The target is serine acetyltransferase from Enterobacterales.

Target sequence: MSKKHHFKLAARRLHLQLVSAFNVDVMLGAKIGYNPRIHHFSNVVISKFSDIGDNLSIKQGVTIGVKSLDAHNYALKIGHNVDIGANSCIISNQIIIGNNVTIGAQSLVLHNIPSDTVYKNKITPVYTSKPSQPEHQETQPFVTGNATKEAPRTA

Starting binder: ERRAAEGDEEARAELHQYLELLSVLQGRPPPPGRDYSSITDEELDREYAEYLREERRRRRRRR

Here is the predicted structure of the unmutated complex.
């Protein structure tokens, strides 16, 4: 058996172990630079069309993948020193993400990101009180002169 | 030949990449030869054999 054939069989064995032991699928054909870090692994998928630079940092639930398999010229290019937050997806048939990019958690990345960028969601949370249970409303623990929390609400 | 050597480098780089990923996930130092094109066949075989030996020790400790 040639060394080339032996190394390819070993890589396939280790790929299966990466998937089965850690639920991390860096597909055969994906290229990742030096010093990768995977924090809180699990549910990681990196497409075979990926070409990623050095010092990649990713967390659990990250997907780097293509939109479809019926196109031409797939290329997912990601630069050096890219940090991808948990449960973020980079989904494109062709994309360029520059160097020194931070992608916040739960991001959906569909377009190029220039170098030296922080890409994150703008989140405005909504707080809605639950209805009180009529039979278990025992007391009002707050001072009466400033009780704005009882704004009328229709259900 | 040049074409054959290029294919050997690609196969070495592929194996080294998975060894590095598995080492990182297991909290172990990555294998030497950070530039995949600089590692020799003998060095890579040694790293792979050591990985397999360490995996057998880990499985025995868990069981």
């Amino acid at each position: 058996m040639s060394k080339k054939h032996h190394f390819k069989l070993a890589a396939r064995r280790l790929h299966l172990q990466l998937v089965s032991a850690f639920n991390v699928d860096v597909m055969l054909g994906a290229k990742i630079g030096y010093n990768p870090r995977i924090h809180h692994f699990s549910n990681v998928v990196i497409s075979k069309f990926s070409d990623i630079g050095d010092n990649l940092s990713i967390k659990q639930g990250v997907t780097i993948g293509v939109k479809s398999l019926d196109a031409h010229n797939y290329a997912l290019k990601i630069g050096h020193n890219v940090d991808i937050g948990a449960n973020s997806c980079i989904i494109s048939n062709q994309i360029i993400i520059g160097n020194n990019v931070t992608i916040g958690a739960q991001s959906l990345v569909l377009h190029n990101i220039p170098s030296d960028t922080v890409y994150k969601n703008k989140i405005t949370p909504v707080y809605t009180s639950k209805p009180s249970q009529p039979e278990h409303q025992e007391t009002q623990p707050f001072v009466t002169g400033n009780a704005t929390k009882e704004a009328p609400r229709t259900a | 030949e040049r074409r054959a050597a290029e294919g050997d480098e690609e196969a070495r780089a592929e194996l080294h990449q998975y060894l590095e990923l598995l080492s990182v996930l297991q909290g172990r130092p990555p294998p030497p030869g950070r530039d995949y094109s600089s590692i020799t066949d003998e060095e890579l075989d040694r790293e792979y054999a050591e990985y397999l030996r360490e995996e057998r020790r880990r499985r025995r400790r868990r069981r």

All structures and binding outcomes described here were predicted by computation, and none has been measured.

## Step 1: L19V/E55L

The binder's Leu19, in its first helix, touched target Leu14, while Glu55, in its second, hydrogen-bonded to target Gln17. Versus the starting design, L19V/E55L was predicted to bind far worse and was discarded. The variant could not be placed reliably on the target. Valine is shorter and favors helices less, and leucine cannot make that hydrogen bond, so either mutation could have been responsible.

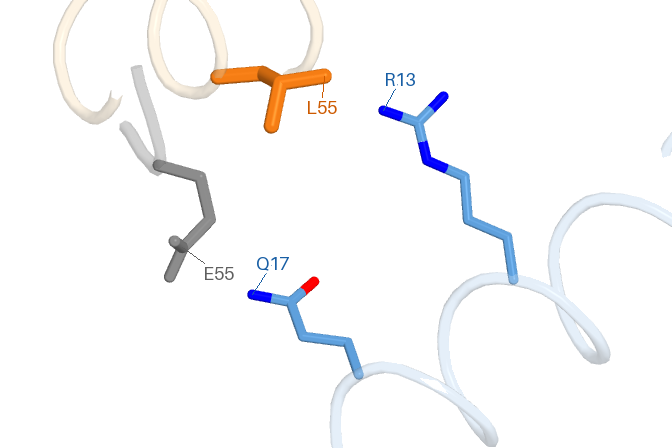
E55L near target Arg13 and Gln17, with the variant laid onto the earlier pose, the old side chain gray, the new one orange and target residues blue. In every panel, a dashed line is a polar contact in that particular model; the text goes by what most predictions agree on, which may be fewer bonds.

## Step 2: D41N

Binder Asp41, in the second helix, rested against target Phe7. There was reason to expect that D41N made binding much weaker, and it was dropped. Asn41 touched both Lys3 and Phe7 of the target, so the contacts did not explain the loss.

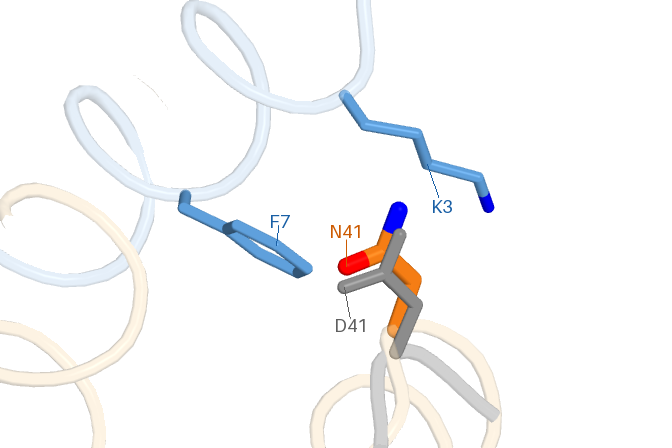
D41N with target Lys3 and Phe7.

## Step 3: V24Q

Binder Val24, in the first helix, only grazed target Pro36, Arg37 and Ile38. The short version for V24Q was likely little change in binding, so valine stayed. Gln24 reached target Arg37 and hydrogen-bonded to the Ile38 backbone. Such a bond may merely replace one made to water.

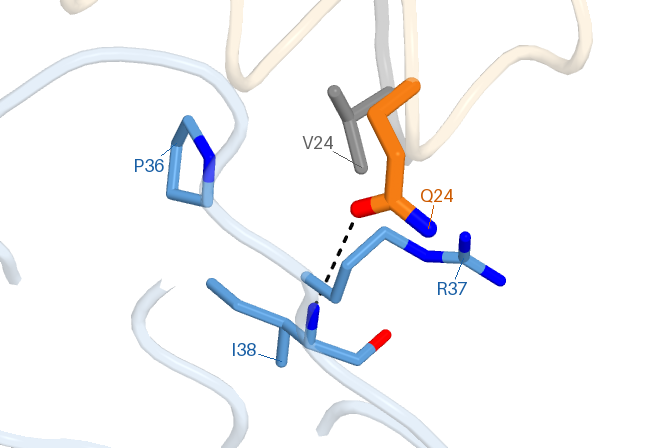
V24Q with target Pro36, Arg37 and Ile38.

## Step 4: H16F

His16, in the binder's first helix, had no lasting contact with the target. H16F was predicted to bind about as well as the working design, still the starting sequence, and was not kept. Phe16 also stayed clear of the target, which probably explains the tolerance, although binder Arg34 lost contact with target Tyr34.

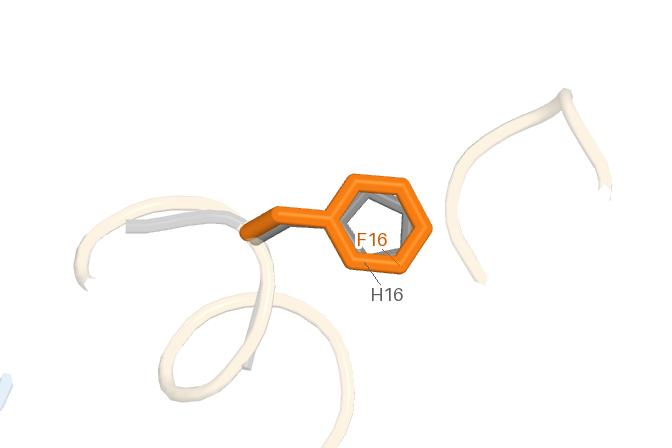
H16F, with no target residue near enough to draw.

## Step 5: D8L

Binder Asp8, in the first helix, just brushed target Lys4. There was reason to expect that D8L strengthened binding, and the variant became the working design. Leu8 lay against target Lys3, Lys4 and Phe7. Lysine has a hydrocarbon stalk beneath its charged tip, and leucine probably covered these stalks and the aromatic ring better than a short acid could.

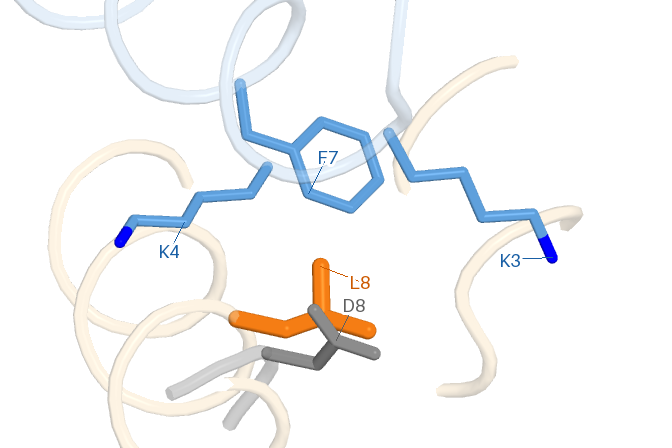
D8L with target Lys3, Lys4 and Phe7.

## Step 6: V24Q/Y48F

Binder Val24 skimmed target Pro36, while Tyr48, in the second helix, lay across target His6, Ala10 and Leu14. For V24Q/Y48F, the verdict was likely much worse binding, and the pair was rejected. Gln24 repeated its earlier contacts, but Phe48 retained only target Ala10. Since V24Q alone had been about neutral in the starting design, suspicion fell on the loss of the tyrosine hydroxyl.

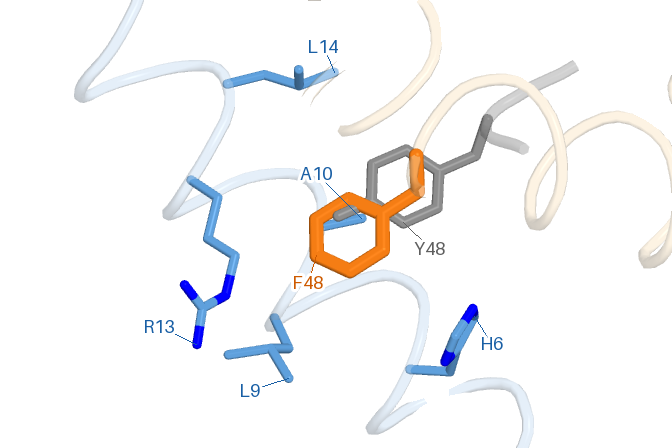
Y48F with target His6, Leu9, Ala10, Arg13 and Leu14.

## Step 7: L22Y/D45M

Binder Leu22, in the first helix, nestled among target Leu14, Leu18 and Phe22, and Asp45, in the second, hydrogen-bonded to target His6. Versus the working design, L22Y/D45M was predicted to bind worse and was set aside. Tyr22 added target Gln17, and Met45 touched His6 and Phe7 without the hydrogen bond. Binder Leu15 lost target Ala11 and Leu14, and binder Tyr51 lost its bond to target Gln17. The bulkier ring may have disturbed the fit, but the mutations were not tested separately.

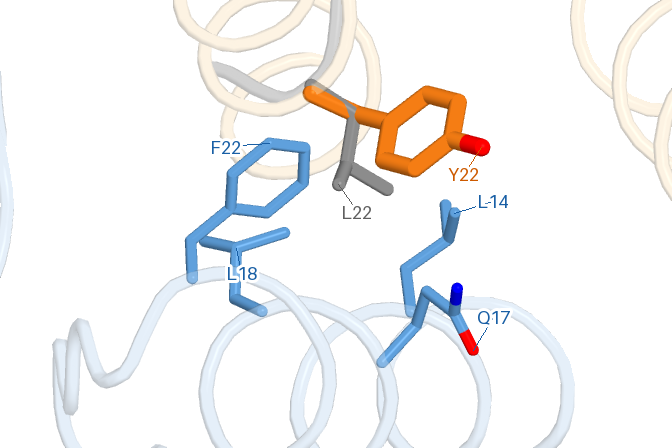
L22Y with target Leu14, Gln17, Leu18 and Phe22.

## Step 8: Q17T

The binder's Gln17, in the first helix, hydrogen-bonded to the backbone of target Ala30 and Ile32. Q17T was expected to make binding neither appreciably stronger nor weaker, and glutamine stayed. Thr17 gave up those bonds and leaned on target Ile32, a contact that may have offset the loss.

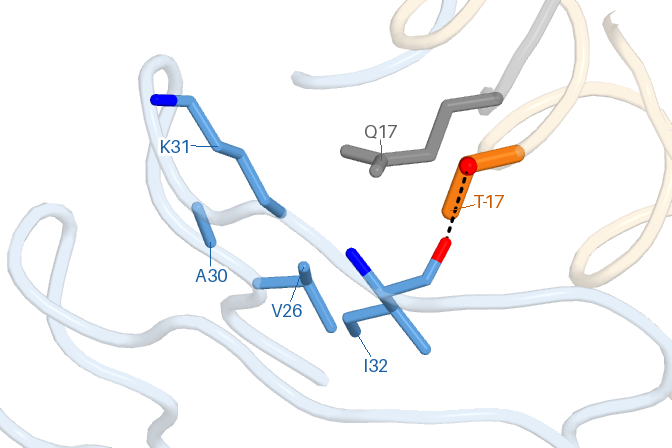
Q17T with target Val26, Ala30, Lys31 and Ile32.

## Step 9: L15F

Binder Leu15, in the first helix, sat against target Phe7, Ala10, Ala11 and Leu14. In short, L15F likely bound far worse, and it was not adopted. Both Phe15 and binder Tyr18 were out of contact with target Ala11. The shallow surface formed by the target's alanines apparently suited leucine better than a large, rigid ring.

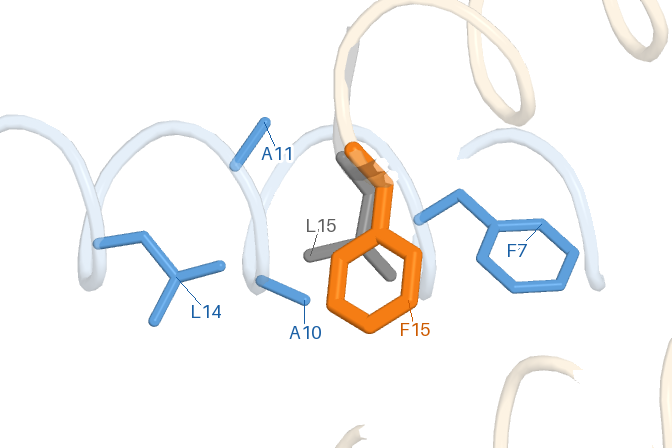
L15F with target Phe7, Ala10, Ala11 and Leu14.

## Step 10: Y18W/L21M

Binder Tyr18, in the first helix, touched target Ala11, Leu14, His15, Leu18, Val26 and Leu28, and hydrogen-bonded to the backbone of Val26, Met27 and Leu28. Nearby, binder Leu21 met target Val26 and Pro36. Versus the working design, Y18W/L21M was predicted to bind far worse and was discarded. Trp18 lost Leu28 and all those hydrogen bonds, while Met21 touched only target Leu18. The missing hydroxyl was a plausible cause, though methionine may have contributed.

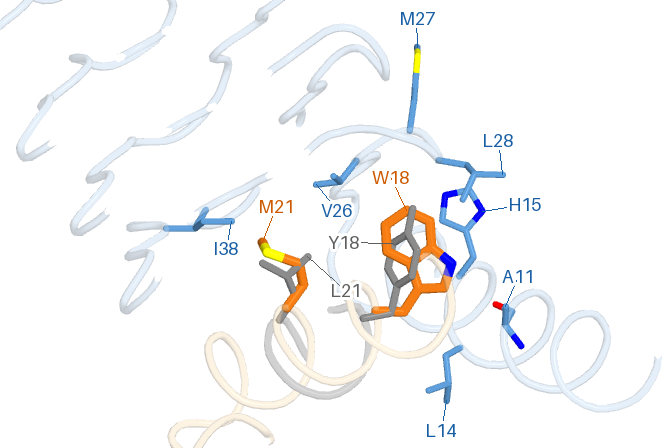
Y18W/L21M with target Ala11, Leu14, His15, Val26, Met27, Leu28 and Ile38.

## Step 11: L21F/D45E

Binder Leu21 contacted target Val26 and Pro36, and binder Asp45 hydrogen-bonded to target His6. There was reason to expect that L21F/D45E left binding about the same, and neither mutation was kept. Phe21 extended its reach to target Ile32 and Ile38, whereas Glu45 touched Phe7 and lost the His6 bond. The effects may have cancelled, or both may have been small.

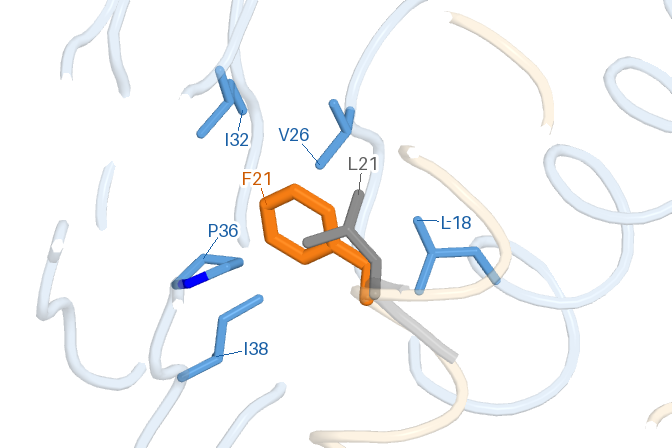
L21F with target Leu18, Val26, Ile32, Pro36 and Ile38.

## Step 12: E14P

Binder Glu14, in the first helix, touched target Ala11 and Leu28 and hydrogen-bonded to the Gly29 backbone. The short version for E14P was likely no real change in binding, so glutamate remained. Pro14 kept only target Leu28, and binder Tyr18 lost its bond to target Met27. Proline usually strains a helix, and the contacts did not explain why it was tolerated.

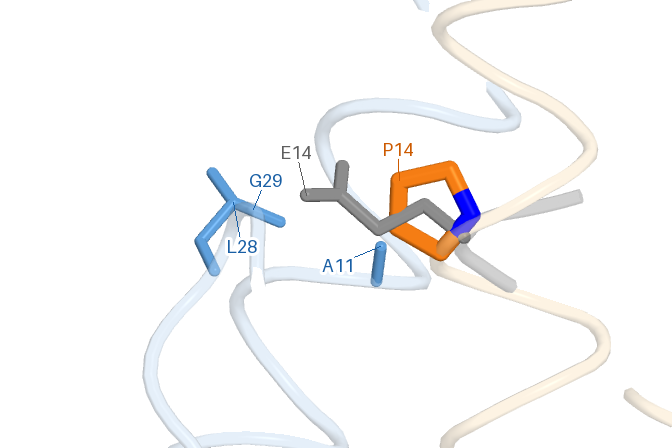
E14P with target Ala11, Leu28 and Gly29.

## Step 13: L22M/D41E

Binder Leu22 adjoined target Leu14, Leu18 and Phe22, while binder Asp41 touched target Lys3 and Phe7. Compared with the working design, L22M/D41E was predicted to bind worse and was dropped. Glu41 kept the same partners, but Met22 traded target Leu14 for Gln17, and binder Tyr18 lost target Ala11. Flexible methionine perhaps filled this hydrophobic patch less well, although a cost from D41E could not be excluded.

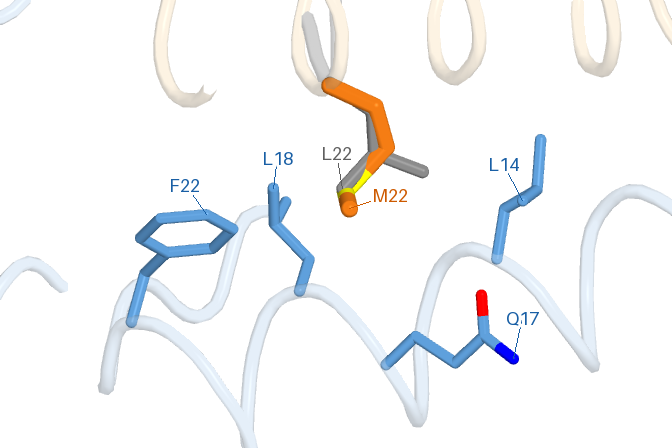
L22M with target Leu14, Gln17, Leu18 and Phe22.

## Step 14: L21Q

Binder Leu21 again rested on target Val26 and Pro36. There was reason to expect that L21Q weakened binding greatly, and it was rejected. No dependable bound arrangement emerged. An amide is costly to bury without hydrogen-bond partners, which may explain why glutamine fared poorly where the variant containing phenylalanine had held level.

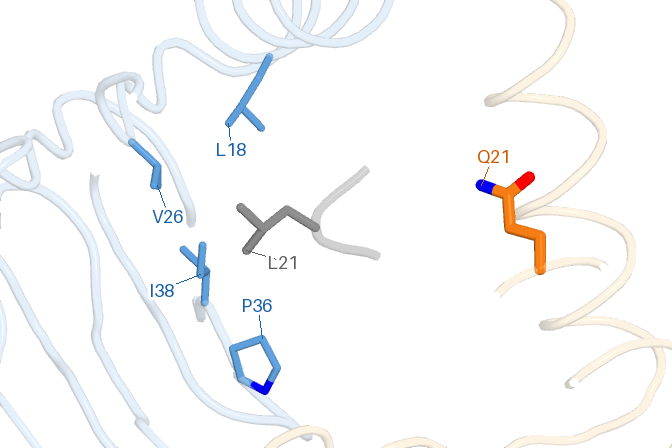
L21Q near target Leu18, Val26, Pro36 and Ile38, with the variant laid onto the earlier pose.

## Step 15: L19Y

Binder Leu19 touched target Leu14. For L19Y, the verdict was likely far worse binding, and leucine stayed. Tyr19 still reached target Leu14, but binder Tyr18, Asp41 and Tyr48 lost target Ala11, Phe7 and Ala10, respectively. Losses across both helices suggested that the ring shifted how they sat on the target.

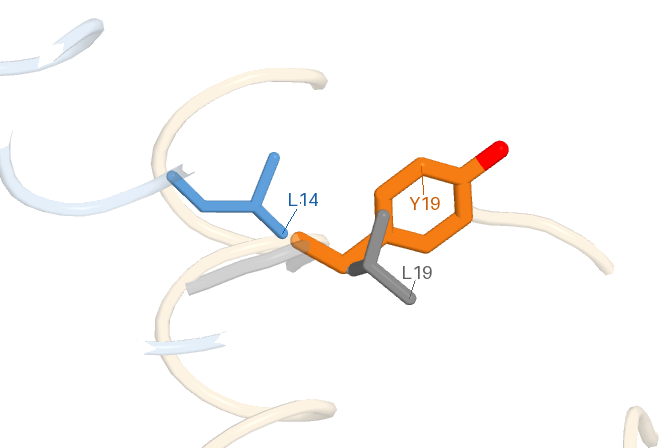
L19Y with target Leu14.

## Step 16: E20Q/D41N

Binder Glu20, in the first helix, lay against target Pro36, and binder Asp41 against target Lys3 and Phe7. Versus the working design, E20Q/D41N was predicted to bind better, and both mutations were carried forward. Asn41 kept the same partners, while Gln20 retained Pro36 and added hydrogen bonds to the backbone of target Gly33 and Asn35. An amide can donate to backbone carbonyls, as a carboxylate cannot, which offers a plausible explanation. However, E20Q was never tested alone, and D41N had fared very poorly before Leu8 was present, so the credit belonged to the pair.

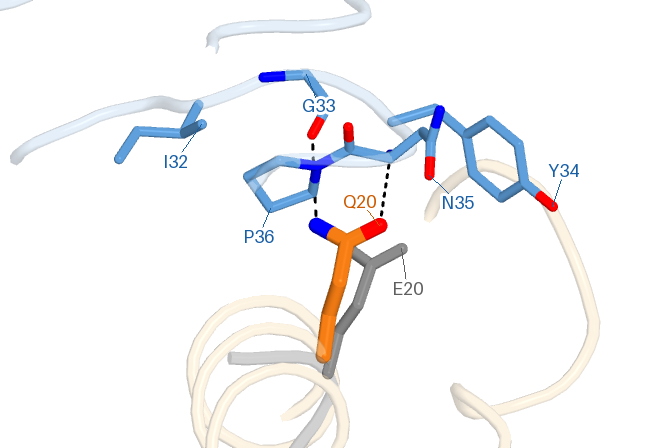
E20Q with target Ile32, Gly33, Tyr34, Asn35 and Pro36.

## Step 17: Y48F

Binder Tyr48 still spanned target His6, Ala10 and Leu14. There was reason to expect that Y48F alone made binding much weaker, and it was discarded. Phe48 had no persistent target contact, binder Asp45 lost its bond to target His6, and binder Tyr51 lost contact with target Gln17. Together with step 6, this suggested that the hydroxyl helped seat the second helix, although no hydrogen bond from it to the target had been identified.

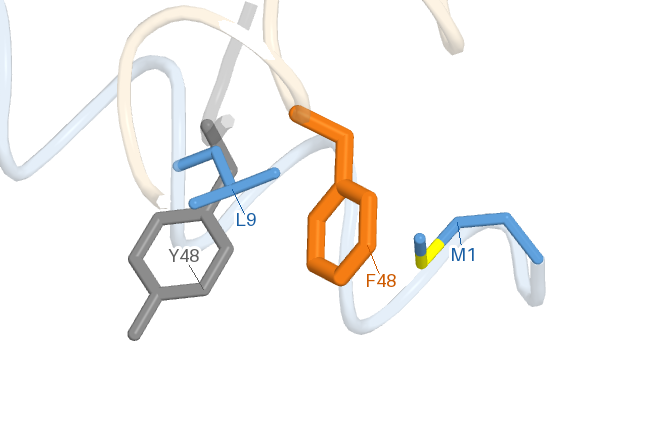
Y48F near target Met1 and Leu9, with the old binder laid onto the new pose.

## The final design

The best design carried D8L/E20Q/D41N. It was predicted to bind better than the starting sequence, with a confidently modelled interface.

Final binder: ERRAAEGLEEARAELHQYLQLLSVLQGRPPPPGRDYSSITNEELDREYAEYLREERRRRRRRR

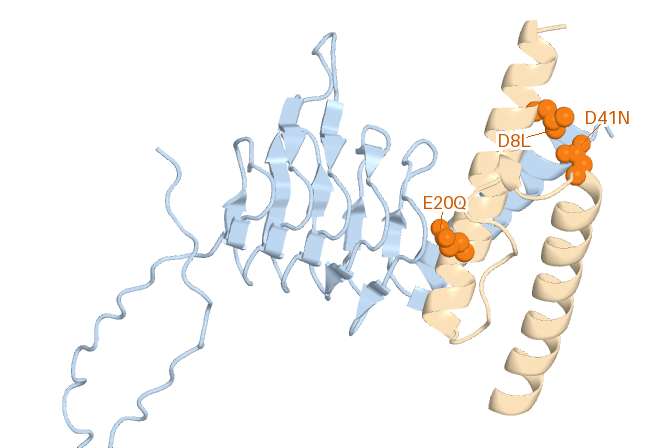
The final complex, with the target pale blue, the binder pale orange and the side chains that differ from the start as orange spheres.

The predictions favored a close hydrophobic fit along the target's helical face from Lys3 to Phe22. Binder positions 8, 15, 19 and 22 suited leucine, with Leu25 extending the contact to target Phe22, Ile38 and Phe41. Position 21 appeared to need a nonpolar side chain against target Val26 and Pro36, with room for phenylalanine.

The target's exposed backbone appeared to suit neutral hydrogen-bond donors: binder Tyr18 at Val26 through Leu28, and Gln20, gained together with Asn41, at Gly33 and Asn35. On the binder's second helix, the models favored tyrosine at 48, supported by Asp45 pairing with target Lys3 and His6, and by Tyr51 and Glu55 bonding to target Gln17. Binder positions 14, 16, 17 and 24 tolerated the substitutions tried, without gain.

The predictions argued against aromatic rings at binder positions 15 and 19, glutamine at 21 and removal of the hydroxyl at 48. Less directly, because the evidence came from paired mutations, they also argued against replacing binder Tyr18 or Leu22.